Designing a minibinder for a cullin N-terminal domain-containing protein

The most distinctive residue on this site is a phenylalanine where a helix gives way to a loop, with an isoleucine before it and an arginine after it. It belongs to a cullin N-terminal domain-containing protein from Bacillota, and the binder is an 85-residue minibinder. Every structure and every outcome described here is computed, not measured in an experiment, so whether any of these designs really binds is unknown.

Target sequence: MFETTRTYSEDQYIKKEELRKELSGVVLESVWQQIQEYRRIFRFTPYKEKPYYVTLNPYVIQKLSFCERLLLQYQQRHKEPTHSSTLTQAQRFYIEQQWPCDISETVKCFHIAIPQMYVQLICNTSIHVILRLFFLLQEHKESLLRAAELMLRCEGLCGLGDGELLQSLYRDILIDHQEHDLTYALLRFLEDLQLQISNRMVSLKRKSRQFLTYDAQTLQEVCPAMSLIQAAFYAKHHEAHHYYTIAQCMQEHDVCYETARTSMDGLVALGWYTKEKVGRKFVYYINS

Starting design: RDRDEFLREYDRLYDDFRRAFRRLYELLRERDLTLDDLNYSALYAFFDEFYRFYSSYYDFRYGGGDYDPLDGYDFDEFNFDRYLD

That phenylalanine is the target's F42. Around it lie I41, F44, L56, P58 and I61, which make a largely nonpolar surface. Charged and polar residues border it: R6, E10 and D11 on one side, and Q62, E68, R69 and H128 elsewhere. The starting binder lays two helices and the loop between them across this surface. From helix 1, F21, L24 and Y25 pack against F42, while R18 and R22 form salt bridges with D11 and E10. The loop places L35 by F42 and L56, and helix 2 runs past I61, F66 and H128. Each step below edits the parent sequence, meaning the best design so far.

The first step changes L to A at position 35, in the binder's loop. L35 packs on the target's F42 and L56, and its backbone hydrogen-bonds with the backbone of I41. The L35A variant is scored against the parent sequence, and its predicted binding is judged worse. The model no longer places residue 35 confidently, so no new contacts can be read. A likely reason is size: alanine offers much less nonpolar surface to F42 and L56. The parent stays as it was.

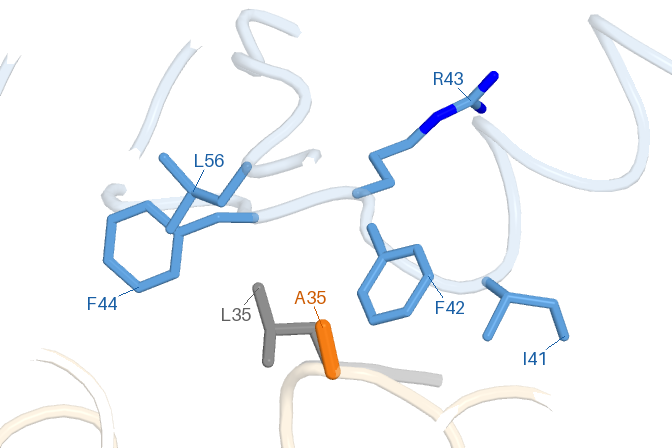
Close-up of L35A, with the old side chain in gray, the new one in orange and the target's I41, F42, R43, F44 and L56 in blue. Throughout, dashed lines are the polar contacts of just the one model drawn; a bond that most other predictions lack is treated as absent in the text.

The next step is G to D at position 63, near the end of helix 2, where the glycine has no steady contact with the target. For G63D, the model expects binding to rise. The aspartate has no steady target contact either, so the interface doesn't explain the gain. Glycine is unusually flexible, and a steadier chain is one possibility, but that is only a guess. G63D is carried forward.

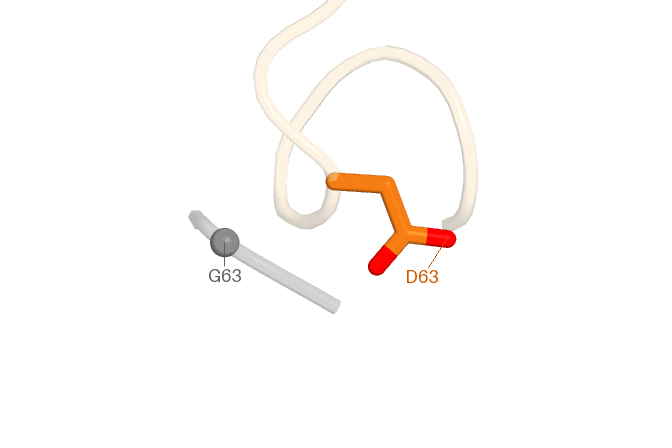
Close-up of G63D, with the old binder laid onto the new pose and no target residue close enough to be drawn.

Now Y to K at position 25, in helix 1. Y25 packs on the target's Y38, I41 and F42. Y25K is scored, and the verdict is a predicted loss. K25 still packs on the same three residues, and the binder's Y58 even gains contact with F66. The difference is probably in the kind of contact: lysine trades an aromatic ring for a charged chain, a poorer match for I41 and F42. The edit is dropped.

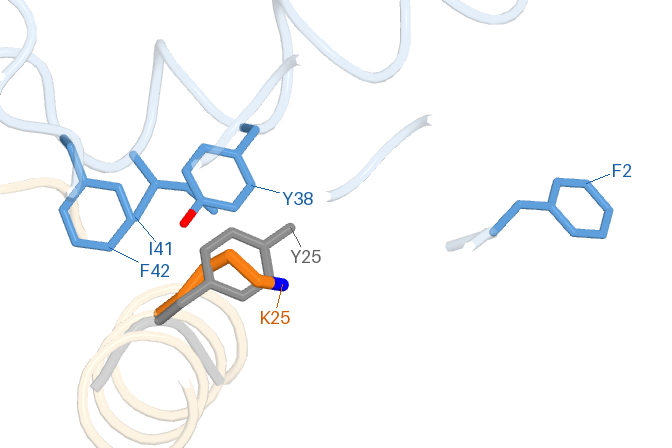
Close-up of Y25K beside the target's F2, Y38, I41 and F42.

This step is F to M at position 17, in helix 1, where the phenylalanine packs on the target's P58. Here F17M keeps predicted binding about steady. M17 has no steady target contact, and the whole pose shifts. The binder's R18 comes close to R6, a like charge, while Y58 packs on F66 and hydrogen-bonds to Q62. The P58 contact seems to matter little, or its loss is offset elsewhere. The parent is kept.

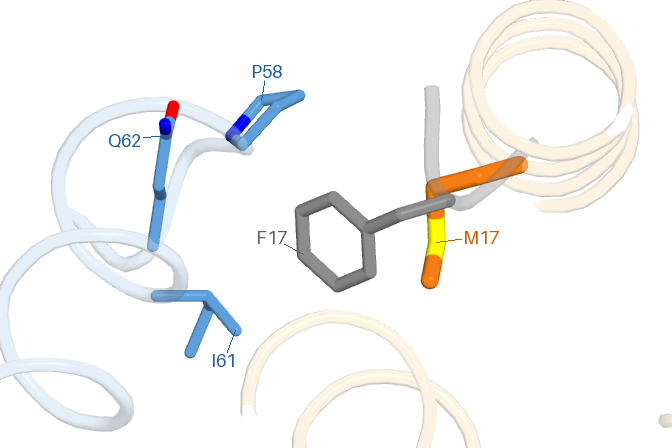
Close-up of F17M beside the target's P58, I61 and Q62.

Two edits come together in this step, both in helix 1: Y to W at position 10 and R to N at position 22. Y10 only grazes the target's Q62. R22 packs on R6 despite the matching charge and forms a salt bridge with E10. With both edits in place, predicted binding stays about where it was. W10 still just grazes Q62, and N22 has only slight contact with R6 and E10. Elsewhere, R18 nears R6, Y51 reaches H128 and Y58 reaches F66. Neutral asparagine gives up the attraction to E10 but also the repulsion from R6, which may roughly cancel. Neither edit is kept.

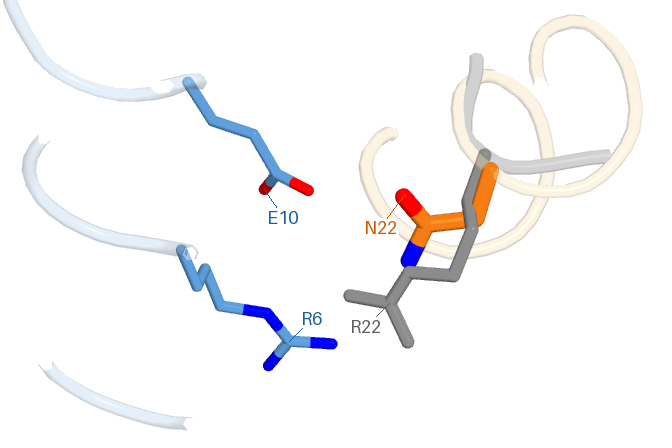
Close-up of R22N beside the target's R6 and E10.

Position 22 is edited here too, this time R to L, together with Y to F at position 25. The parent's R22 has its salt bridge with the target's E10, and Y25 packs on Y38, I41 and F42. Scored against the parent sequence, the pair is judged far worse in predicted binding. Neither new side chain is placed confidently, so the contacts can't say why. Nonpolar leucine is a poor match for charged R6 and E10, which may contribute, but the pair doesn't show how much each edit costs. Both are dropped.

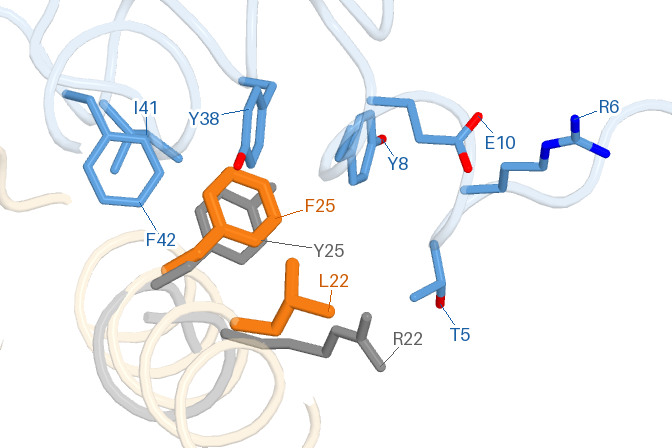
Close-up of R22L and Y25F beside the target's T5, R6, Y8, E10, Y38, I41 and F42.

The next step is Y to M at position 51, in helix 2, where the tyrosine packs on the target's E68. For Y51M, the model expects binding to rise. M51 packs on L64, S65, E68 and H128, and its backbone hydrogen-bonds to S65. Elsewhere, the binder's D32 forms a salt bridge with R40, Y40 packs on T125 and Y58 on F66. Methionine's flexible, nonpolar chain probably suits L64 and its mixed surroundings better than tyrosine did. Y51M joins the parent.

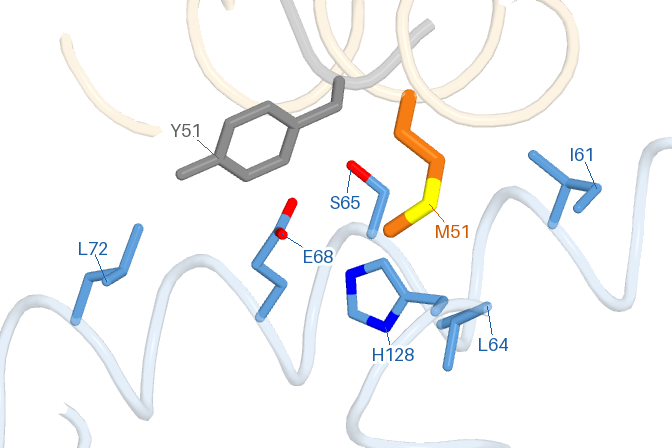
Close-up of Y51M beside the target's I61, L64, S65, E68, L72 and H128.

This step pairs R to K at position 18, in helix 1, with S to M at position 55, in helix 2. R18 forms a salt bridge with the target's D11, and S55 lightly touches S65 and R69. Scored together, R18K and S55M get a neutral verdict, with predicted binding about the same. K18 keeps the salt bridge and packs on E10, while M55 packs on R69. The salt bridge from the binder's D32 to R40 disappears. Lysine carries the same charge as arginine, which likely explains why D11 is still satisfied. The parent is unchanged.

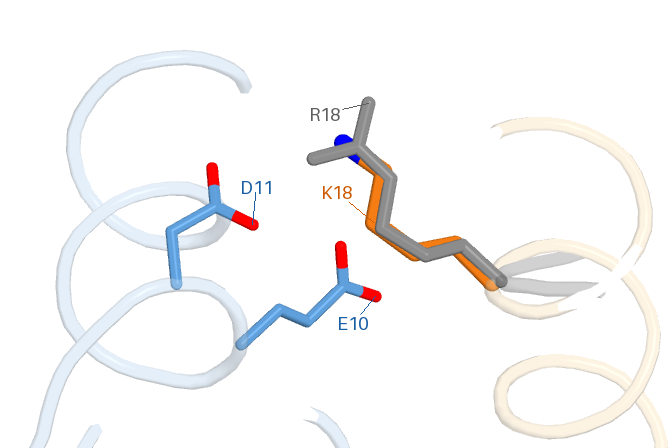
Close-up of R18K, with the old binder laid onto the new pose, beside the target's E10 and D11.

Two helix 2 tyrosines change next: Y to W at position 44 and Y to L at position 58. Y44 packs on the target's S126, and Y58 on F66 and R69. Here the pair raises predicted binding. W44 packs on L56, S126, I127, H128 and L131, while L58 keeps both of its predecessor's contacts. Y14 now hydrogen-bonds to Q62, and Y40 trades T125 for F44 and the backbone of T45, though F21 loses I61. Tryptophan's larger aromatic surface probably suits L56, I127 and L131, but the two edits weren't separated. Both are carried forward.

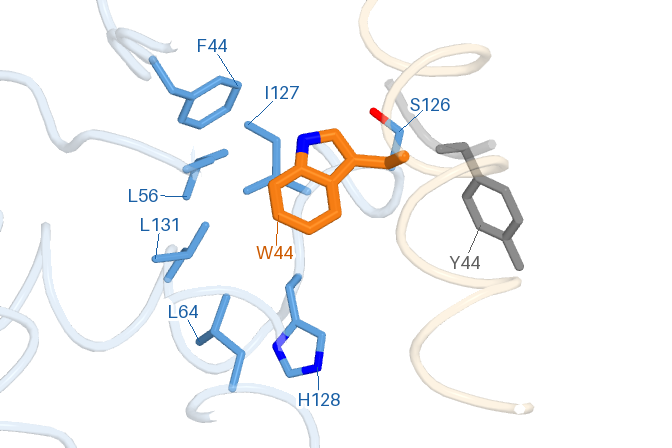
Close-up of Y44W beside the target's F44, L56, L64, S126, I127, H128 and L131.

In this step, F to Y at position 17 comes with Y to Q at position 40, at the start of helix 2. F17 grazes the target's P58. Y40 packs on F44 and I127, and its side chain hydrogen-bonds to the backbone of T45. With F17Y and Y40Q together, predicted binding goes up. Yet Y17 has no steady target contact, and Q40 only skims F44 and S126. L28 gains F42, but F21 loses N57, R61 loses a salt bridge with E221, and Y62 loses a backbone hydrogen bond to Y214. The contacts don't explain the gain, and neither edit can claim it. Both stay in.

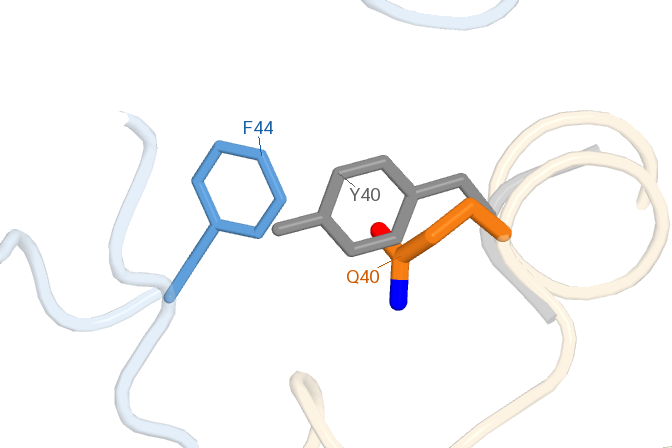
Close-up of Y40Q, with the old binder laid onto the new pose, beside the target's F44.

Next come R to K at position 18 and D to R at position 48, in helix 2. R18 now forms salt bridges with the target's E10 and D11, and D48 barely reaches H128. Against the parent sequence, the pair is judged about equivalent in predicted binding. K18 keeps both salt bridges and packs on E10 and P58, as its unchanged charge would suggest. R48's side chain hydrogen-bonds to the backbones of T125 and S126, with no overall predicted gain. Neither edit is adopted.

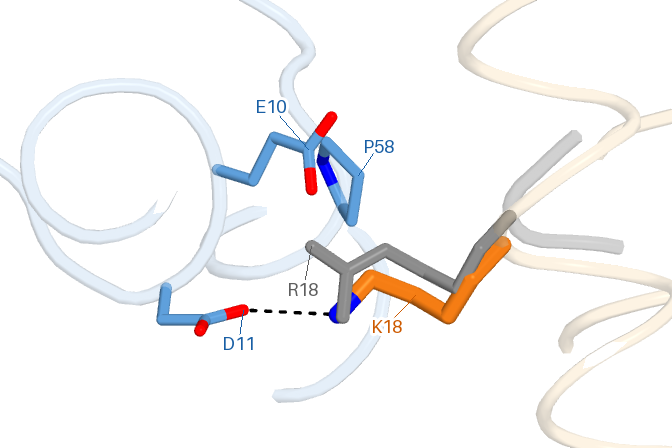
Close-up of R18K beside the target's E10, D11 and P58.

This step combines F to I at position 47 with D to R at position 48, neighbors in helix 2. F47 packs on the target's L56 and I61, and D48 touches H128 lightly. For F47I with D48R, the model expects binding to hold about level. I47 keeps I61 but loses L56. R48 packs on H128, and its side chain hydrogen-bonds to the backbones of T125, S126 and I127. F21 gains I61, T34 gains R43 and Y62 gains F66. Isoleucine is smaller but still nonpolar, which probably suffices for I61. The parent stands.

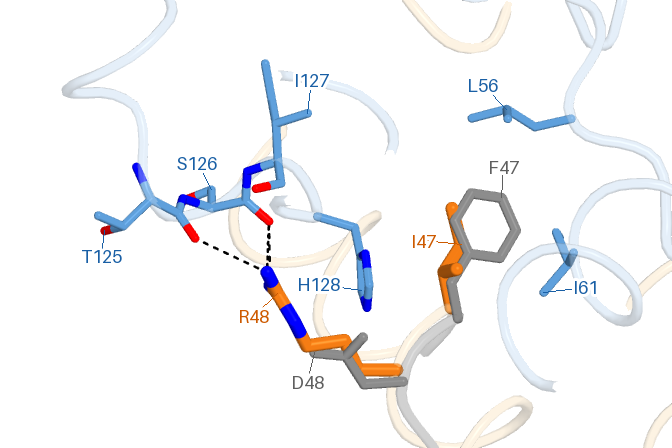
Close-up of F47I and D48R beside the target's L56, I61, T125, S126, I127 and H128.

The edits here are R to S at position 18 and D to E at position 63. R18 forms salt bridges with the target's E10 and D11, while D63 has no steady target contact. R18S with D63E is scored, and the verdict is a predicted loss. S18 makes no steady contact, and E63 gains a salt bridge with R69. Uncharged serine can't pair with E10 and D11, the likeliest cause, though the edits weren't tested apart. Both are dropped.

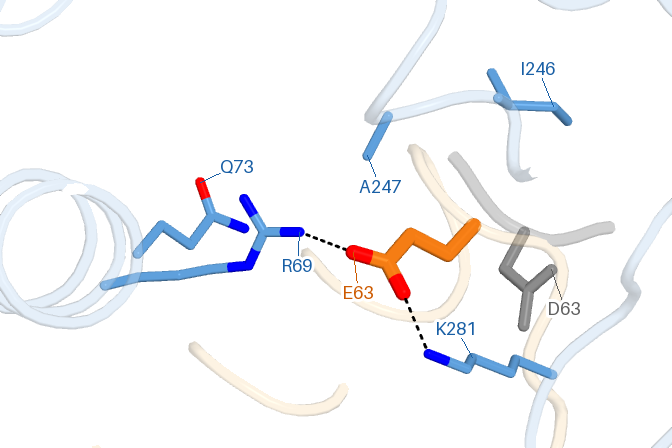
Close-up of D63E, with the old binder laid onto the new pose, beside the target's R69, Q73, I246, A247 and K281.

This step tests F to I at position 47 alone, again starting from a phenylalanine packed on the target's L56 and I61. Here F47I keeps predicted binding about steady. I47 holds on to I61 without L56, F21 gains I61, F50 gains P58, and W44 loses H128. As before, a smaller nonpolar side chain seems to be enough here. The edit isn't carried forward.

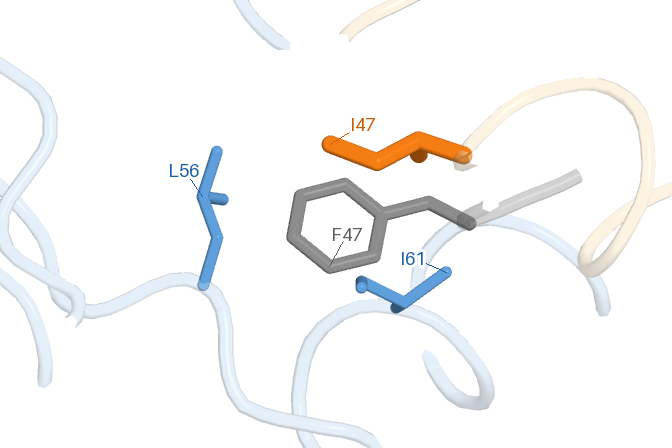
Close-up of F47I beside the target's L56 and I61.

That was the last step. The overall best is therefore the parent carrying G63D, Y51M, Y44W, Y58L, F17Y and Y40Q, and it is predicted to bind far better than the starting design.

Final design: RDRDEFLREYDRLYDDYRRAFRRLYELLRERDLTLDDLNQSALWAFFDEFMRFYSSYLDFRYDGGDYDPLDGYDFDEFNFDRYLD

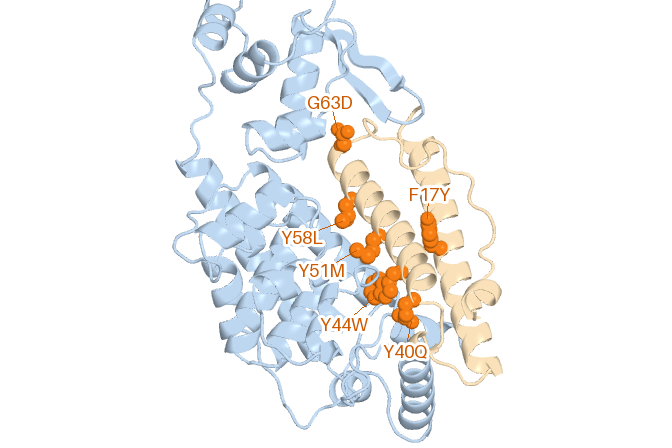
The whole final complex, with the target in pale blue, the binder in pale orange and the side chains that differ from the start as orange spheres.

What does this target want from a binder? Around F42, the predictions favor nonpolar and aromatic side chains of good size. Leucine at position 35 should not shrink to alanine, and tyrosine at 25 should not become lysine. Position 47 needs something nonpolar, and phenylalanine and isoleucine score about alike.

Beside the target's E10 and D11, position 18 favors a positive charge. Lysine was tolerated in both pairs that included it, while serine came with a predicted loss, though alongside another edit. Position 22 is less clear: asparagine was tolerated in one pair, and leucine belonged to a pair that fared far worse, so a nonpolar residue there looks risky.

Along helix 2, methionine at 51 is favored in its own right. Tryptophan at 44 and leucine at 58 are favored as a pair, as are tyrosine at 17 and glutamine at 40. Aspartate at 63 is favored over glycine for reasons the contacts don't show. Finally, extra contacts are no guarantee: arginine at 48 gained hydrogen bonds in both of its pairs, without a predicted improvement in either.